Biochemist: The target is a RelE/ParE family toxin from a type II toxin-antitoxin system of Dongiaceae: MQLIIAPAALKSLGLLPKKDALALLAKLEEVAADPFGSHPWATRLQGSRGYRWRHGSWRAIYRIDTVERTVVVEAVGNRKEIYR

The starting design is a 92-residue minibinder: MSEEELEEEFLKEARRKYFIEFFKIFLEIFGEFIEELKKKGKSKFSKDDFDELYWYKTLFFKSAYQWAEYNVRKARRRLRRELRRERKERRR

Modelled complex:
Amino acid sequence: MQLIIAPAALKSLGLLPKKDALALLAKLEEVAADPFGSHPWATRLQGSRGYRWRHGSWRAIYRIDTVERTVVVEAVGNRKEIYR
Amino acid sequence: MSEEELEEEFLKEARRKYFIEFFKIFLEIFGEFIEELKKKGKSKFSKDDFDELYWYKTLFFKSAYQWAEYNVRKARRRLRRELRRERKERRR
């Protein structure tokens, strides 16, 4: 599947150190390559069509759009920022 | 005006709105980069700082294009569903 980044997530990625952003994006590309495969670091969000990804102190929220064959990254941040 | 022409005008405006949204975010993010560079006053400003900026610029424009096209395709599908529903209702 294609990986795309929503505006809010893109803004957040610009504020991360480049190494952390690259590591996060590499993991999300793994999801896009096999969206329904096993990703132990990803958890389905309850009551939604989205997933929460964890790696170290960073979190990402993504969803799978099966019609467009696209993984959409909705949000990126640290643990406290993602939850508010 | 045909339904096809209405669709194309709708999609032109949708693309315009998504690009405007992205350029607003671009100005905000790159303004912050500029302010951080000013604060550094660093004898260690290096090629790595430059490479980071170039990398993010590339990511940004790719993402802006992909996001705009993704949302335009969805908007087109939504519009086409609306038009089919209106035809069906007229046939009643």

Where do they meet?

Structural biologist: Two binder helices lie against the target. Helix 1 covers target P7, L10 and K11, while helix 2 runs from target K18 and L22, past L10 and the strand residue I4, to the charged R63, D65 and E68. All structures and binding changes here are computed predictions of each variant's interface, not measurements.

Biochemist: What does E52K/Y56R/W67M/K74R do in the binder's helix 2?

Structural biologist: It is predicted to impair binding severely. K52 loses target K18, plausibly through charge repulsion, and R56 gives up target L10, bonding to the G14 backbone instead. M67 no longer reaches target P7 or V72, and R74 lacks the salt bridge to target D65. The blame could be shared.

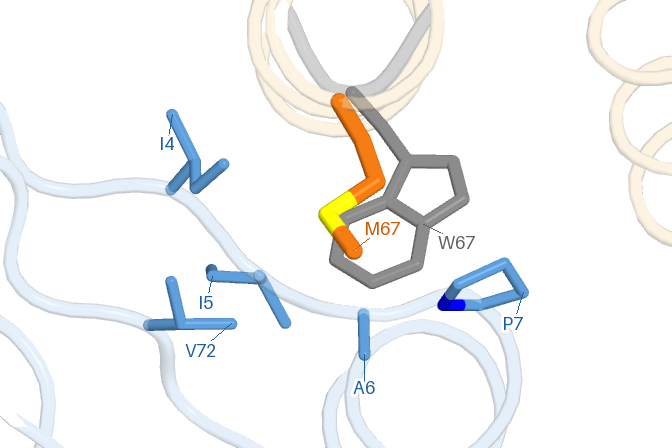
W67M beside target I4, A6, P7 and V72, with the old side chain gray, the new one orange and target residues blue. In every panel, a dashed line is a polar contact in that particular model; only those that persist from model to model count as bonds in the text.

Biochemist: What about E52F/Y56F?

Structural biologist: Predicted affinity holds about level, so the start remains the incumbent. F52 only grazes target G14 and K18. F56 loses the hydrogen bond to the target's L10 backbone but still lies against L10 and G14, suggesting that the ring matters more than the hydroxyl.

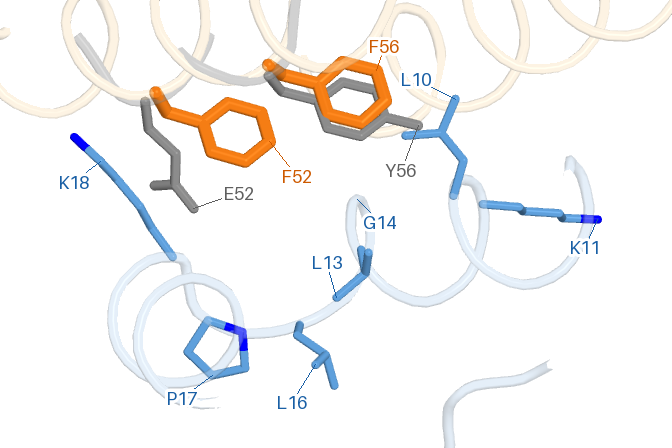
Y56F and E52F near target L10, G14 and K18.

Biochemist: And E28D/Y56F?

Structural biologist: That is computed to be roughly neutral and is not kept. In helix 1, the shorter D28 stops packing against target K11 but preserves their salt bridge. Phenylalanine again seems an adequate substitute at 56.

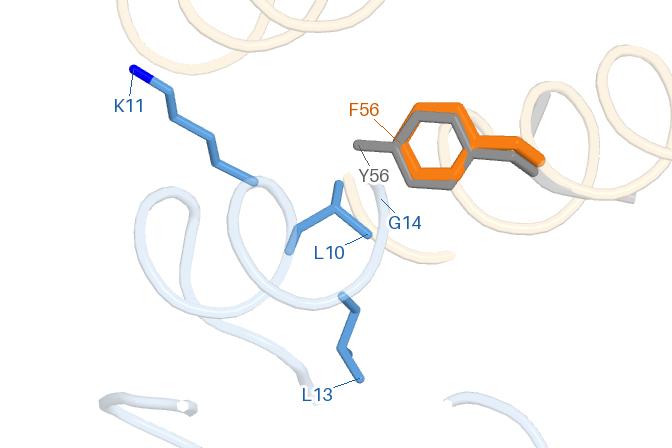
Y56F with target L10, K11, L13 and G14.

Biochemist: How does E52D/Y56Q/F60E/Y70L fare?

Structural biologist: Predicted affinity falls steeply. The variant cannot be placed reliably on the target, so its contacts are unknown. It removes two rings that covered target L10, along with binder Y70, which hydrogen-bonded to target R63 and D65. Losing so much aromatic surface is a plausible cause.

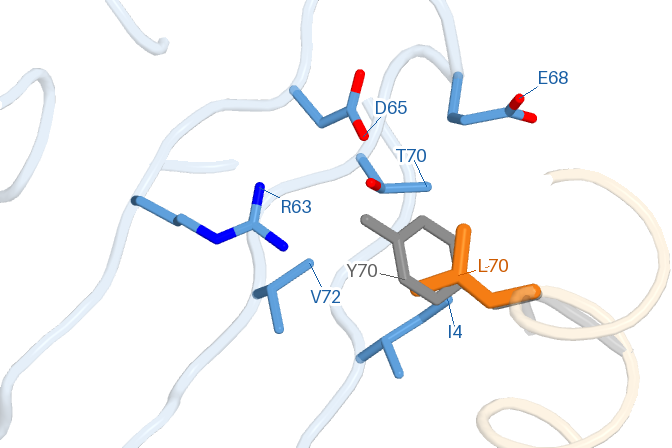
Y70L with target I4, R63, D65 and V72.

Biochemist: What happens with A14V/E52F/F60V/S63N?

Structural biologist: This variant is predicted to improve binding and becomes the incumbent. Where S63 touched target L10, N63 packs against target I5 and hydrogen-bonds to its backbone, a job suited to an amide beside a strand. F52 rests on target K18 and A21, V60 retains target L10, and V14 makes no lasting contact. Binder L59 and W67 also gain target I5, and Q66 gains target Q2. A closer fit along the strand may explain the gain, though no edit is isolated.

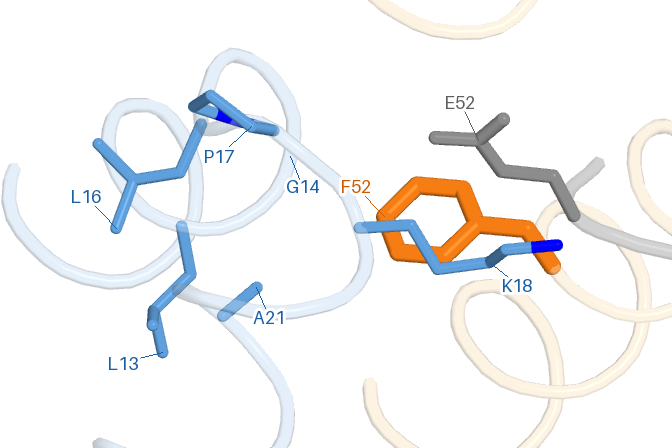
E52F near target G14, K18 and A21.

Biochemist: From there, what of D49L/Y56N/L59I/N63I?

Structural biologist: It is computed to be strongly unfavorable. N56 loses target L10 and G14, and I59 keeps only a glancing contact with target L25. I63 still packs, but its hydrocarbon side chain cannot bond to the target's I5 backbone. L49 sheds a faint contact with target K18. New polar contacts elsewhere apparently cannot compensate.

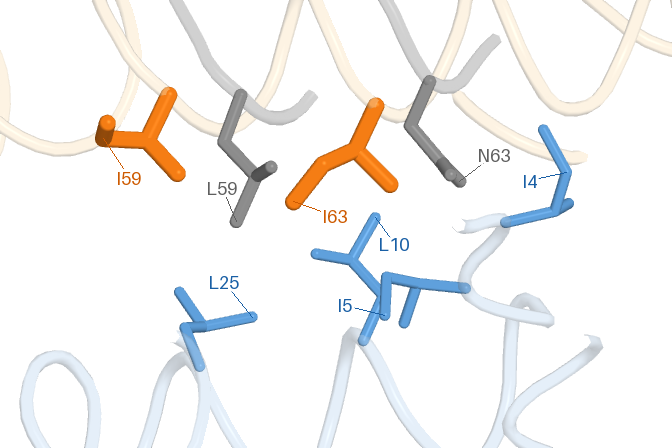
N63I and L59I with target I4, I5, L10 and L25.

Biochemist: And I29V/W67Y?

Structural biologist: Predicted affinity rises, and both edits are carried forward. V29 adds target K11 to its contacts with G14 and L15. Y67 gives up target V72 but still covers I4 through P7, while binder N63 gains target L10. The smaller side chains may let the helices settle more snugly, though either edit could be responsible.

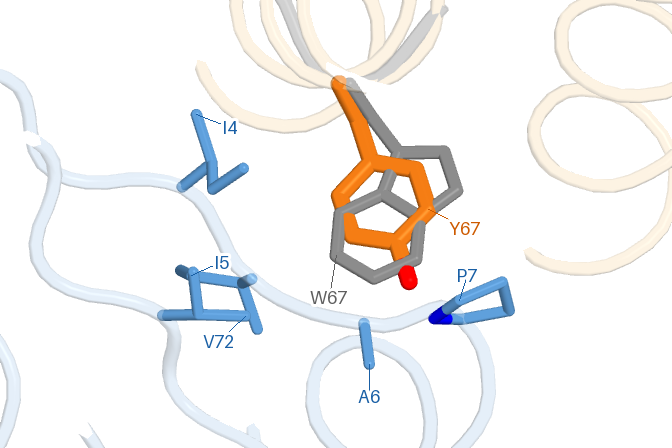
W67Y beside target I4, I5, A6, P7 and V72.

Biochemist: What does I25A/L37A/S46T/D49E do?

Structural biologist: It is predicted to impair binding. A25 retains target K11 but falls short of P7, and E49 lacks the salt bridge that the incumbent's D49 makes with target K18. Binder positions 37 and 46 have no stable target contact before or after, so any effect there is probably indirect.

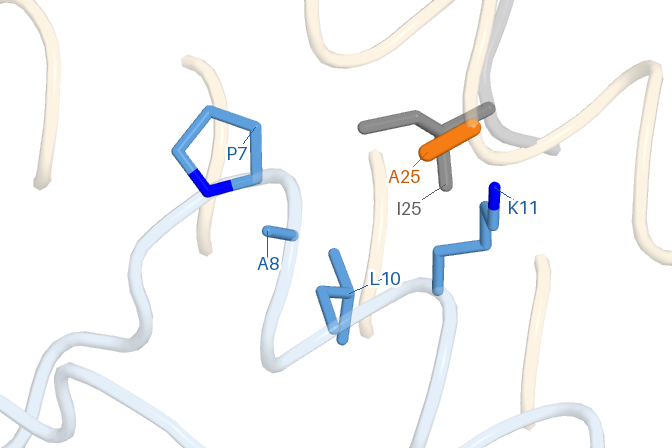
I25A near target P7, A8, L10 and K11.

Biochemist: How about F22V/I25M/D48E/R77Q?

Structural biologist: Predicted affinity falls. F22 covered target A6, P7 and L10, whereas valine just brushes the last two, and M25 reaching L10 does not seem to make up for it. Q77 trades a salt bridge with target E68 for a hydrogen bond. Binder position 48 stays marginal.

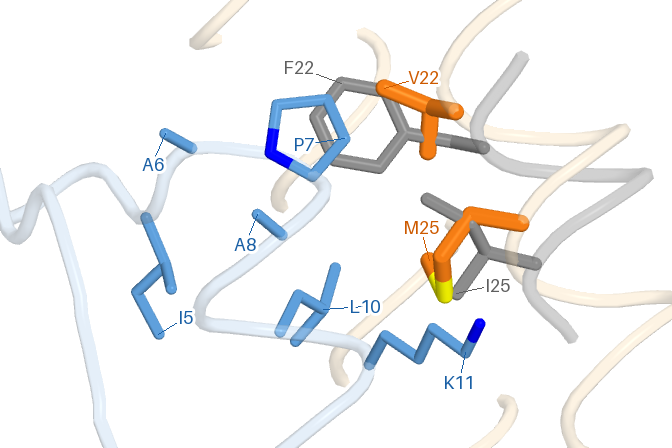
I25M and F22V with target A6, P7, L10 and K11.

Biochemist: What comes of E32D/Y56V?

Structural biologist: The pair is computed to be highly unfavorable. D32 loses target L15, and V56 loses both the packing on target L10 and G14 and the backbone hydrogen bond. Given the earlier tolerance of phenylalanine, I infer that 56 needs a ring's reach, although D32 may contribute.

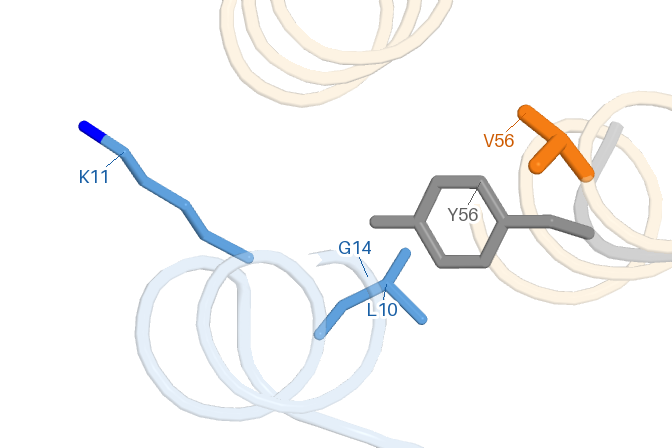
Y56V beside target L10, K11 and G14.

Biochemist: And F52I/K74I?

Structural biologist: Predicted affinity is essentially unchanged, and the incumbent stays. I52 keeps target K18 but not A21. I74 gives up the salt bridge to target D65 while removing a positive charge near target R63, so those effects may cancel.

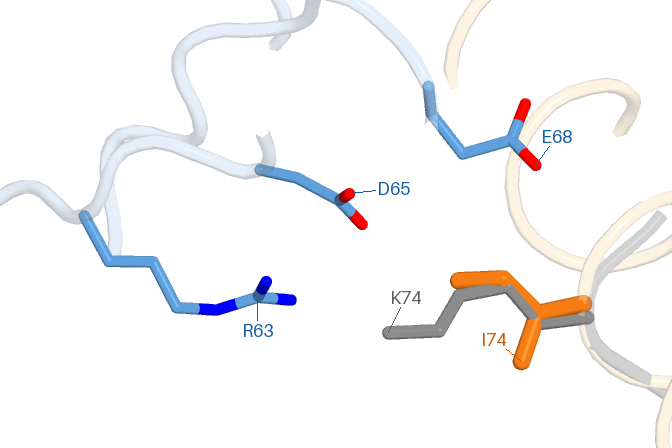
K74I with target R63, D65 and E68.

Biochemist: What about F33L/R77E?

Structural biologist: It is computed to be about neutral and is not adopted. Either side chain at binder position 33 only skims the target. E77 turns a salt bridge with target E68 into a meeting of like charges, so that bridge at the edge of the site probably contributes little.

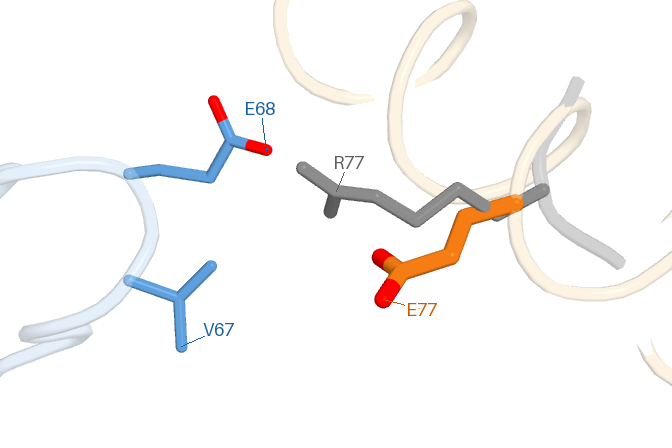
R77E near target V67 and E68.

Biochemist: How does N63D/Y70R compare?

Structural biologist: Predicted affinity falls sharply. D63 keeps the bond to the target's I5 backbone but loses L10. R70 forms a salt bridge with target D65, yet loses packing on target I4 and T70 and the hydrogen bond to target R63. Arginine may be a poor replacement for the ring, and a charge at binder position 63 may be costly to bury.

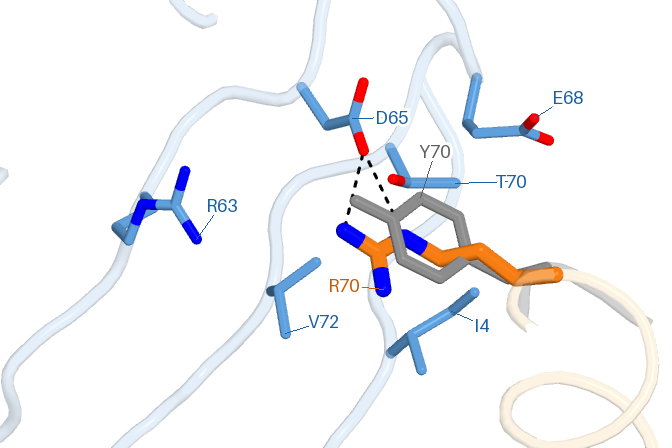
Y70R among target I4, R63, D65, E68, T70 and V72.

Biochemist: What happens with E21F/E28D/F33Q/Y70S?

Structural biologist: The combination is computed to be unfavorable. S70 offers a hydrogen bond to target E68 in place of tyrosine's broad packing and bonds to target R63 and D65. D28 now scarcely meets target K11. F21 stays on target P7 and Q33 bonds to the target's G14 backbone, apparently without offsetting those losses.

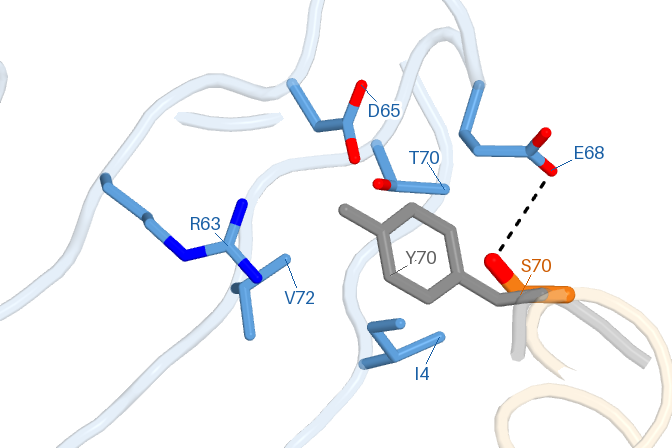
Y70S with target I4, R63, D65 and E68.

Biochemist: And I25W/F33Q/W55V/V60L?

Structural biologist: It is predicted to impair binding greatly. W25 and L60 keep the same target partners, and Q33 again bonds to target G14. The conspicuous loss is at 55, where tryptophan spanned target A21, L22 and L25 and valine holds none of them. Uncovering that hydrophobic patch is a likely cause, though the bulky W25 could also disturb helix 1.

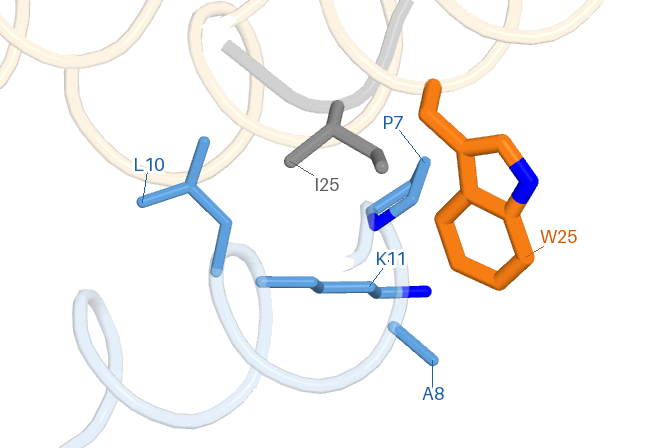
I25W beside target P7, A8, L10 and K11.

Biochemist: What does D48Q/W55I/Y67L/K74Y do?

Structural biologist: Predicted affinity falls a long way. I55 reaches only target L22, L67 loses target I5 and A6, and neither Q48 nor Y74 holds on to the target. Aliphatic side chains at 55 and 67 seem to cover too little surface, though the edits cannot be separated.

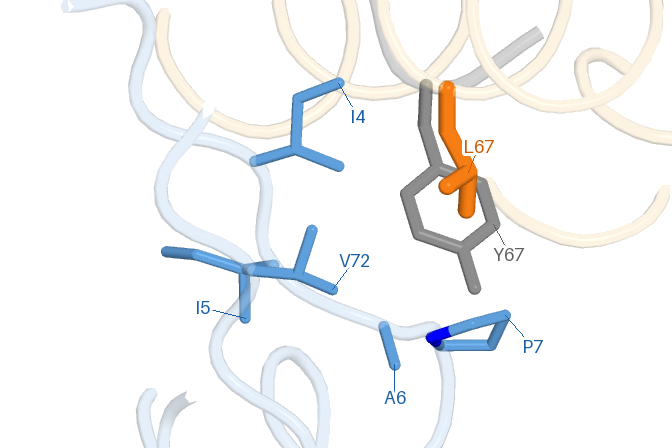
Y67L near target I4, I5, A6 and P7.

Biochemist: How about K17Q/K74R?

Structural biologist: This is predicted to leave binding much the same, so the incumbent stands. Binder position 17 has no persistent target contact either way. R74 reproduces lysine's situation, paired with target D65 and close to the positive target R63.

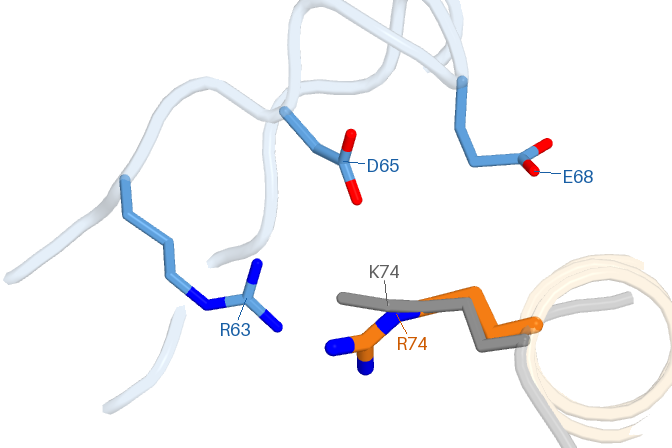
K74R with target R63, D65 and E68.

Biochemist: Which design comes out best?

Structural biologist: The one carrying A14V/I29V/E52F/F60V/S63N/W67Y. Its predicted binding is far better than the start's, and its interface is modelled with confidence. Its sequence is: MSEEELEEEFLKEVRRKYFIEFFKIFLEVFGEFIEELKKKGKSKFSKDDFDFLYWYKTLVFKNAYQYAEYNVRKARRRLRRELRRERKERRR

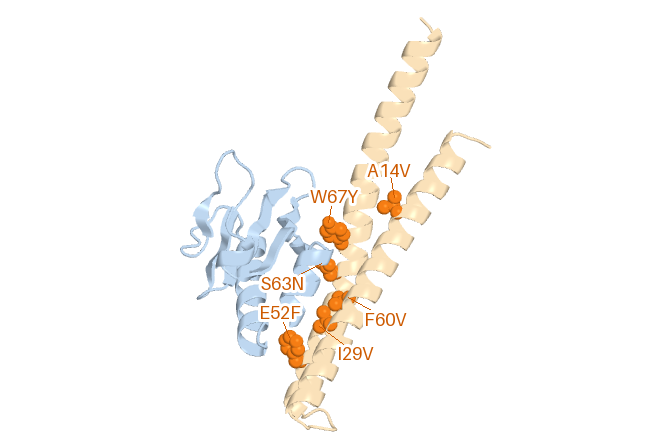
The final complex, with the target pale blue, the binder pale orange and side chains that differ from the start as orange spheres.

Biochemist: So what does this target want from a binder?

Structural biologist: The predictions favor a row of aromatic side chains along helix 2: tryptophan at 55 over target A21, L22 and L25; tyrosine or phenylalanine at 56 against target L10 and G14; tyrosine at 67 along target I4 through P7; and tyrosine at 70, packing while bonding to target R63 and D65. Between them, they favor L59 on target L10 and L25, and a neutral amide at 63 for the target's I5 backbone. On helix 1, F22 and I25 suit target P7, with a compact valine at 29. Since edits always come in groups, each preference is an inference.

Binder positions 52, 74 and 77 appear more forgiving, and the salt bridges at the last two look dispensable. The predictions argue against shrinking 22 or 25, and above all against replacing the rings at 55, 56, 67 or 70 with nonaromatic side chains, even hydrophobic ones.